The target was MarR, a regulatory protein from Bacteroidaceae. The site lay mainly on its strands and adjoining loops, and the binder was a nanobody.

Target sequence: MEKESAAFRELMLQLFRTRMTFRRAVQRALKKTEAGITFEMLQVLRCLWEEQGISQQVLAERIAKGKAALSNLIMNLEKKNYVYRLENPSDRRNKQVFLSEEGSLFYKRISIALDAIYESAGVAIGLEKVKSMSADLKLTGDVLEKV

Starting nanobody: QVQLVESGGGLVQAGGSLRLSCAASGRTSSIFLVGWFRQAPGKEREIVGAIPSFHDAAYYADSVRGRVTISRDYAQNTVYLQMNSLKPEDTAVYYCAAIPKQPPTIYLIESTFDYWGQGTQVTVSS

Predicted structure:
Amino acid sequence: MEKESAAFRELMLQLFRTRMTFRRAVQRALKKTEAGITFEMLQVLRCLWEEQGISQQVLAERIAKGKAALSNLIMNLEKKNYVYRLENPSDRRNKQVFLSEEGSLFYKRISIALDAIYESAGVAIGLEKVKSMSADLKLTGDVLEKV
Amino acid sequence: QVQLVESGGGLVQAGGSLRLSCAASGRTSSIFLVGWFRQAPGKEREIVGAIPSFHDAAYYADSVRGRVTISRDYAQNTVYLQMNSLKPEDTAVYYCAAIPKQPPTIYLIESTFDYWGQGTQVTVSS
């Protein structure tokens, strides 16, 4: 019991640390663009790149941010003309957020830098180890969903 | 100046399919968003869906979600509305409309759109 608990706690700590290291690598790439885009803003752009026109509520859930924090991120991206919103007055609760043309072009550009990071890390670790870790993380997530 | 012309309307049996076309001419490079509206007898114009000029992701109203698809032919400056599983309540005059500029928030109502087509009748029989 204690051995399993200690090992699992260490795994969770390493996941947290890995996420923070990844965040810093992305922030360095973003700083080079001089576009004033934060890591959190990039997560919004990525989510929209993957699926345009999702609601603010779905978007907040996907980036694990509160409603107020997301609203601020969207506002800052709107000021940069990277996103826009469509609203149907018949459904006032559902505002869908989209990438603008300028936002789409920016994401394409930063994606090249992100792909370089992914490739460098993937080569250093090795493809089979990366695949194995991905499968183990999926299993871990599935187990945690049930507790 | 932008001109919009709808085509493809007609009579179809319930459960059938129909594709509407919206051909744009004039200063089409100024179009930011094309929307499809419909107006059933005795009702106000309502949004069906919308598609921006620079990508293929479209908005769909809840009343038609899963039954319609908006697509585009960039070479012909034409936007399509493919309608499937048609119901008698889909009977309406269908309009395409366009917005030339992107505000931060776009309200999908009649007054927001600057350019309108003449409309095309869709009738779904039981």

Numbering is sequential along each chain, not by an antibody scheme. Every structure and every gain, loss or tie below was computed rather than measured.

Initially, the binder's CDR3 hydrogen-bonded backbone to backbone with target Arg85 and Glu87, while CDR2 lay against target Gln52, Tyr84 and Phe98. Each variant was made from, and compared with, the best design so far, called the parent sequence.

The first variant combined Phe32 to Gly in CDR1 with Tyr59 to Ile in CDR2. Phe32 had rested on target Tyr84; Tyr59 had hydrogen-bonded to target Asn88 and lain against Gln96. The binder was predicted to be far looser than the parent sequence. No reliable pose emerged, and losing either ring could have been responsible.

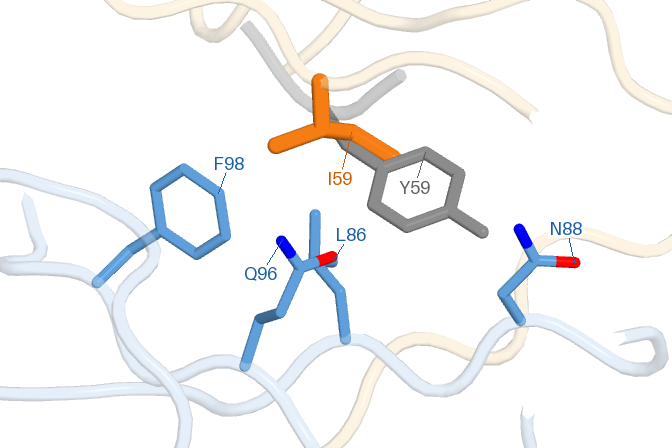
Tyr59 to Ile near target Asn88 and Gln96, with the old side chain gray, the new one orange and target residues blue. These views use one predicted model apiece and draw its polar contacts as dashes; the description keeps to bonds found in a majority of the models.

Next came Tyr59 to Arg with Leu108 to Asp. In CDR3, Leu108 had touched target Leu86 and Glu87, bonding to the latter's backbone. Carrying these mutations, the binder formed a much weaker predicted interaction, with no dependable pose. A carboxylate may have been unwelcome between a leucine and a glutamate, though Arg59 was also suspect.

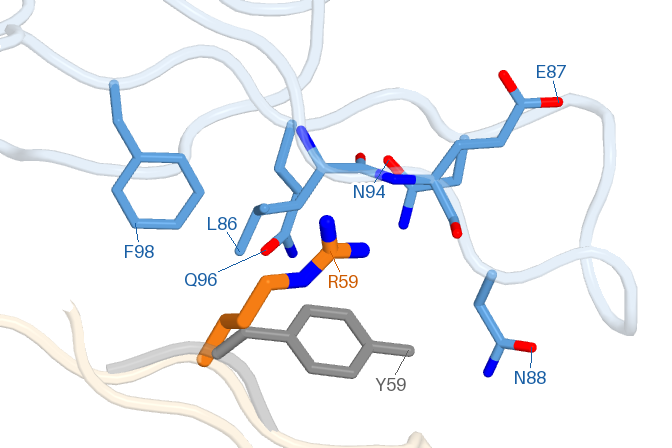
Tyr59 to Arg, laid onto the earlier design's pose, near target Asn88 and Gln96.

His55 to Thr replaced a CDR2 ring lying against target Gln52 and Phe98. Predicted affinity rose, and this variant became the parent sequence. Thr55 kept only the Phe98 contact. Binder Leu33 and Pro52 gained contacts with target Leu86 and Phe98 respectively, while binder Phe54 left target Tyr84, Leu99 and Ser100. The smaller side chain probably let the loop settle differently.

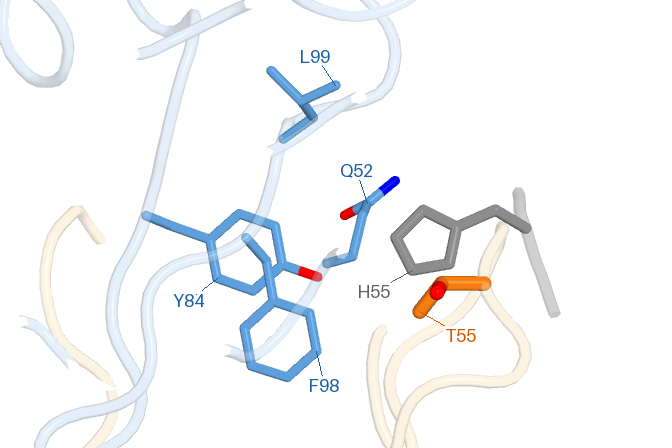
His55 to Thr near target Gln52 and Phe98.

Phe54 to Asn was then paired with Thr105 to Tyr. Phe54 now touched only target Glu101, and Thr105 touched target Glu87. The modelled binder was tighter, and both mutations were kept. Asn54 hydrogen-bonded to target Tyr84 and the Leu99 backbone, while Tyr105 lay along target Arg85 and Glu87, bonding to the latter. Either could have helped by satisfying polar groups.

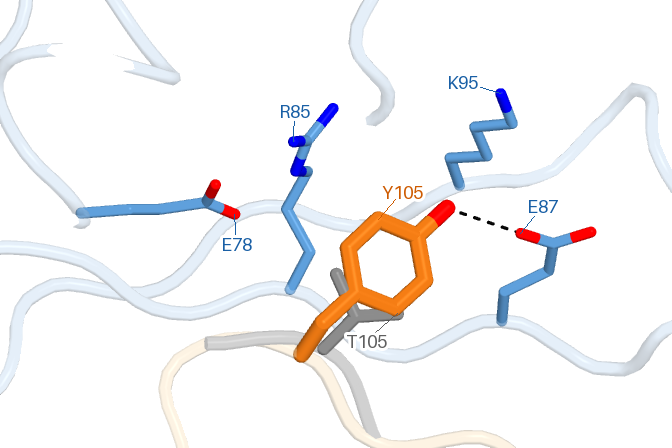
Thr105 to Tyr near target Arg85 and Glu87.

Ala57 to His, at a contact with target Gln52, accompanied Leu108 to Asn, beside target Glu87. The computed interaction was far weaker than that of the parent sequence, and no convincing pose was found. Histidine may have crowded its site, or asparagine may have been too polar for its own.

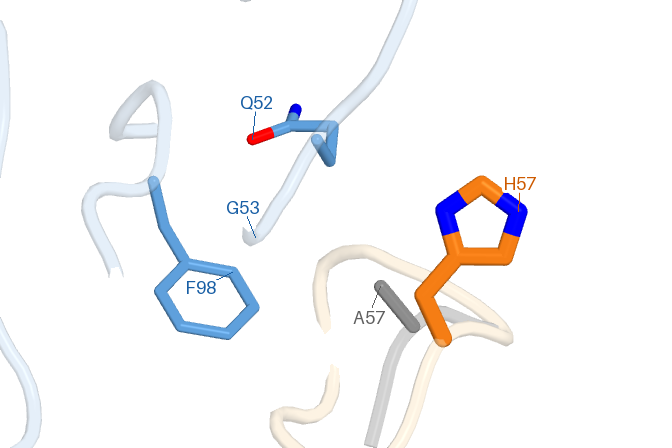
Ala57 to His, laid onto the earlier design's pose, near target Gln52 and Phe98.

The next variant carried Ala57 to Val and Pro103 to Arg. Ala57 had touched target Gln52, whereas Pro103 only grazed target Tyr84. Predicted affinity rose, and both mutations entered the parent sequence. Val57 reached target Phe98 as well as Gln52, and Arg103 remained peripheral. Binder Tyr105 gained a hydrogen bond to target Lys95, and Leu108 regained target Leu86. Added nonpolar packing was a plausible cause, although removing proline could also have relaxed CDR3.

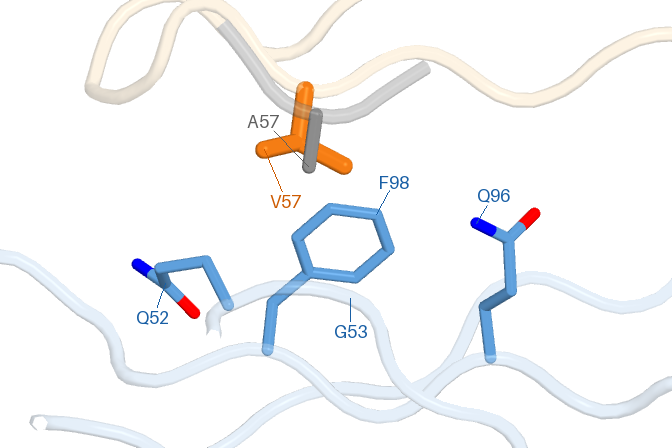
Ala57 to Val near target Gln52 and Phe98.

Phe32 to Gln and Tyr59 to Ser removed the rings lying on target Tyr84 and on target Asn88 and Gln96, respectively. The binder was predicted to be looser. Gln32 scarcely reached Tyr84, while Ser59 hydrogen-bonded to Asn88 and Gln96, and binder Arg65 formed a salt bridge with target Asp91. These polar gains apparently did not repay the lost packing.

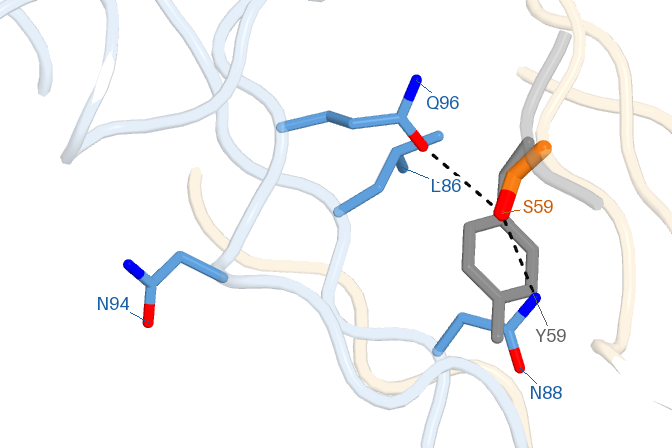
Tyr59 to Ser near target Asn88 and Gln96.

Leu33 to Tyr, made alone, altered a CDR1 contact with target Leu86. The resulting interaction was computed to be much weaker, with no trustworthy pose. The larger, polar-tipped ring probably did not fit where leucine had.

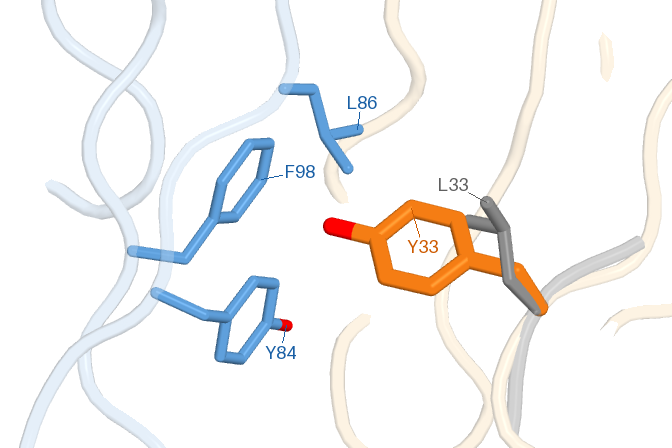
Leu33 to Tyr, laid onto the earlier design's pose, near target Tyr84, Leu86 and Phe98.

Thr55 to Ile came with Tyr105 to Phe. Thr55 had touched target Phe98, and Tyr105 had hydrogen-bonded to target Glu87 and Lys95. Predicted affinity fell. Ile55 added a contact with target Gln52 as binder Val57 lost it, and Phe105 kept its packing without the hydrogen bonds. Extra bulk at 55 may have displaced its neighbour, but the mutations were not separated.

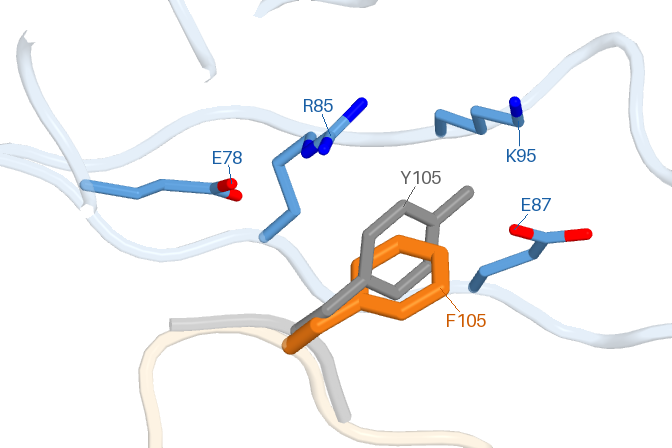
Tyr105 to Phe near target Glu87 and Lys95.

Tyr59 to Arg returned, now with Tyr107 to His. Tyr59 had bonded to target Asn88, and Tyr107 had covered target Glu87 and Pro89. The modelled binder was far looser than the parent sequence. Arg59 touched only target Gln96, while His107 hydrogen-bonded to Glu87 but left Pro89. Losing contact with the target's Asn88–Pro89 loop from both positions was a likely cause.

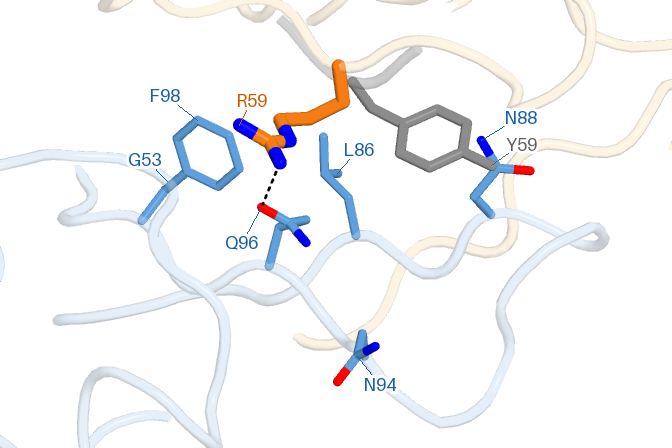
Tyr59 to Arg near target Asn88 and Gln96.

Phe32 to Met and Leu108 to Lys changed the residues resting on target Tyr84 and on target Leu86 and Glu87, respectively. The predicted interaction was far weaker, and no credible pose remained. The chance of pairing lysine with Glu87 did not rescue a variant that had given up both a ring and a nonpolar contact.

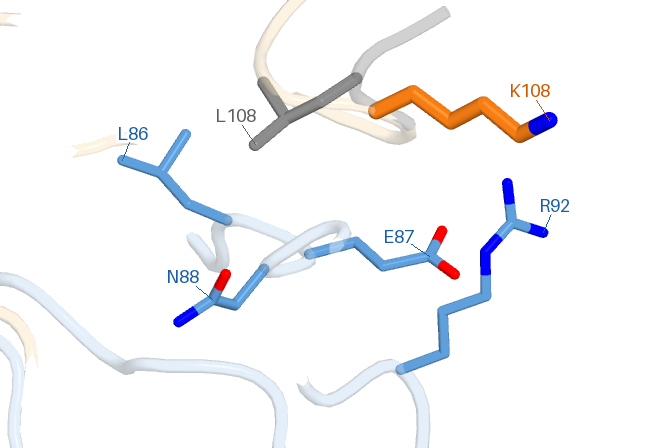
Leu108 to Lys near target Leu86 and Glu87.

Thr55 to Phe, at the contact with target Phe98, was combined with Tyr107 to Met, over target Glu87 and Pro89. Computed affinity dropped. Phe55 spread onto target Gln52 and Leu99, but binder Pro52 lost target Tyr84, and Met107 kept only Pro89. Bulk at 55 may again have disturbed CDR2, though the missing tyrosine could also have mattered.

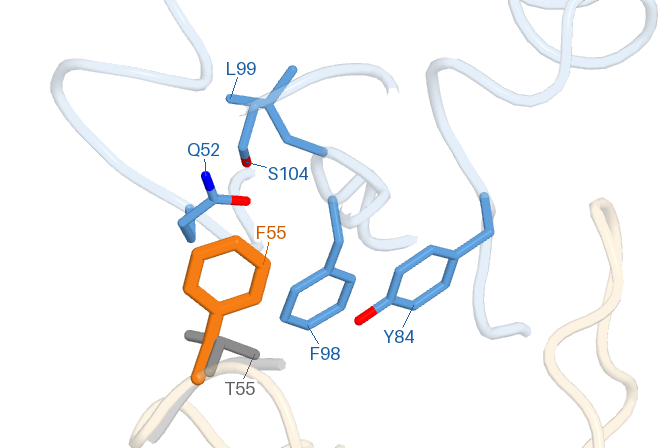
Thr55 to Phe near target Gln52, Phe98 and Leu99.

Tyr59 to Phe and Tyr105 to Ile replaced residues that hydrogen-bonded to target Asn88 and to target Glu87 and Lys95, respectively. The binder was predicted to be on par with the parent sequence, which was retained. Both new side chains kept their packing without those bonds, suggesting that the ring at 59 mattered more than its hydroxyl.

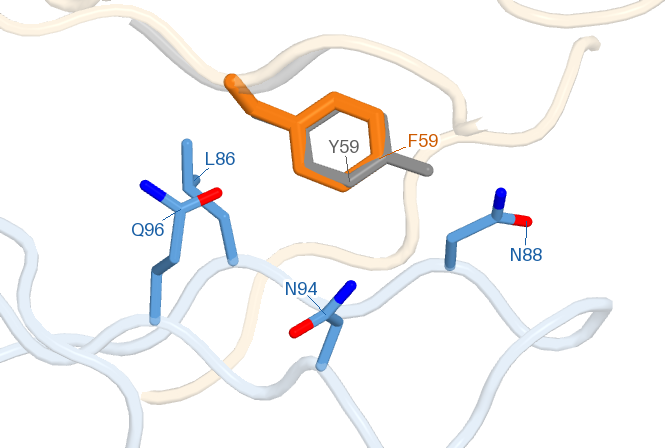
Tyr59 to Phe near target Asn88 and Gln96.

Asn54 to His was paired with Ala58 to Val. Asn54 had bonded to target Tyr84 and the Leu99 backbone; Ala58 only brushed target Gln96. The modelled interaction was weaker. His54 kept the Tyr84 bond and touched target Ser100, while Val58 stayed marginal. The missing bond to Leu99 was the likeliest explanation.

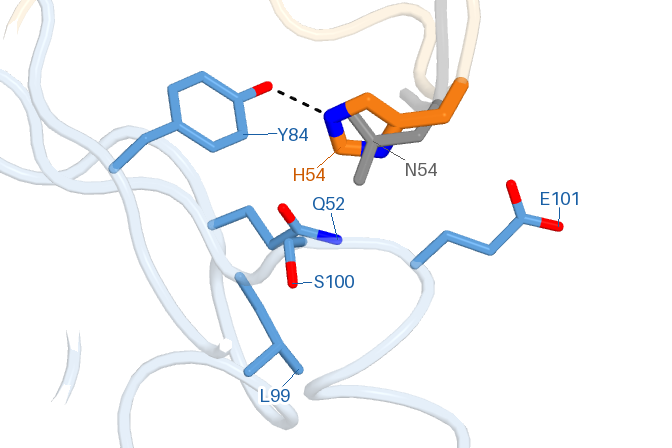
Asn54 to His near target Tyr84, Leu99 and Ser100.

Phe32 to Lys and Asn54 to Leu changed residues that both contacted target Tyr84. Predicted affinity fell. Both replacements left Tyr84, with Leu54 resting on target Glu101 and Lys32 just reaching it. Leucine's side chain cannot hydrogen-bond, which may have compounded the loss of the ring.

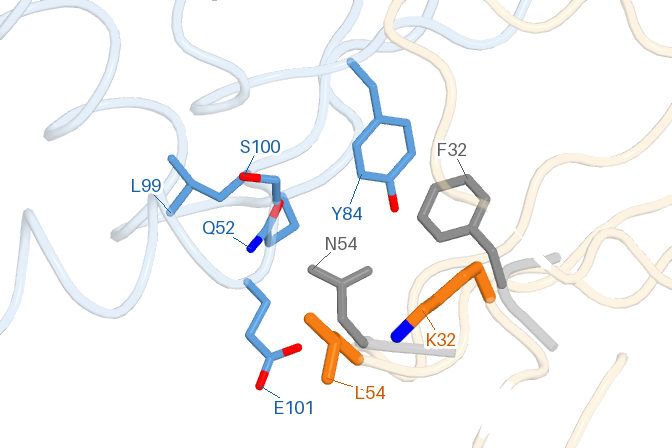
Asn54 to Leu and Phe32 to Lys near target Tyr84 and Glu101.

Tyr105 to Thr restored the starting residue, removing packing on target Arg85 and Glu87 and bonds to Glu87 and Lys95. The binder was expected to be about as tight as the parent sequence, which stayed in place. Thr105 made only glancing contacts. Tyrosine thus seemed dispensable here, pointing to Asn54 as the more likely source of their earlier joint gain.

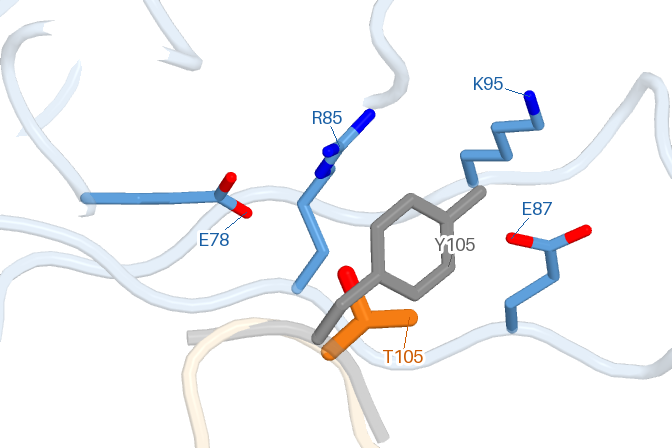
Tyr105 to Thr near target Arg85, Glu87 and Lys95.

Ile106 to Val and Leu108 to Val shortened residues that touched target Leu86 and paired with the target backbone. The predicted interaction roughly matched that of the parent sequence, and neither mutation was kept. The backbone bonds survived, Val106 still touched Leu86, and Val108 shifted to target Asn88. Valine's nonpolar, strand-favoring character probably sufficed.

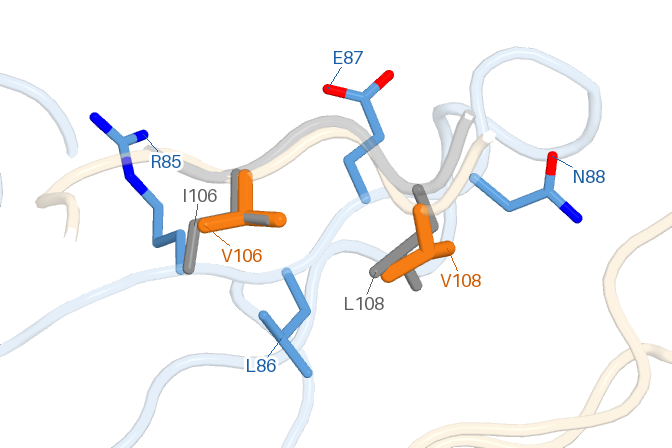
Leu108 to Val and Ile106 to Val near target Arg85, Leu86, Glu87 and Asn88.

The best design overall carried Phe54 to Asn, His55 to Thr, Ala57 to Val, Pro103 to Arg and Thr105 to Tyr. It was predicted to bind far better than the starting nanobody, with moderate confidence in the modelled interface.

Final sequence: QVQLVESGGGLVQAGGSLRLSCAASGRTSSIFLVGWFRQAPGKEREIVGAIPSNTDVAYYADSVRGRVTISRDYAQNTVYLQMNSLKPEDTAVYYCAAIPKQRPYIYLIESTFDYWGQGTQVTVSS

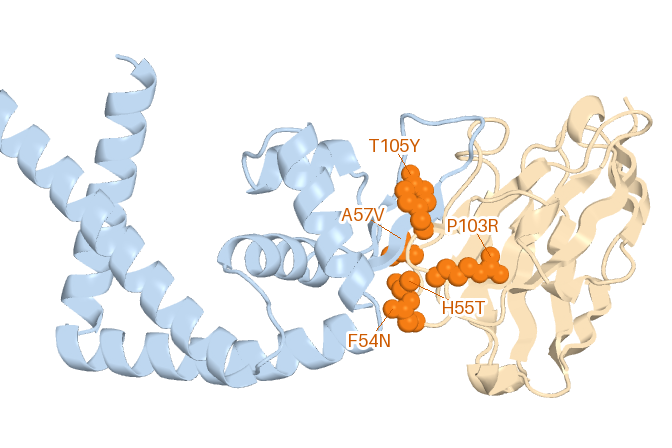
The final complex, with the target pale blue, the binder pale orange and side chains that differ from the start as orange spheres.

The predictions favored a binder whose CDR3 paired with the backbone of target Arg85 and Glu87, with aliphatic residues at binder 106 and 108 and leucine at 33 against target Leu86. Around target Tyr84, Phe98 and Leu99, they favored phenylalanine at binder 32, a compact hydrogen-bonding asparagine at 54, threonine at 55 and valine at 57. An aromatic ring at binder 59 suited target Asn88 and Gln96, and tyrosine at 107 suited target Pro89, whereas binder position 105 was permissive.

Tyrosine at binder 33 was the clearest thing to avoid. The predictions also disfavored polar or charged residues at 108, bulk at 55 and loss of the rings at 32, 59 or 107, although that evidence came mostly from paired mutations.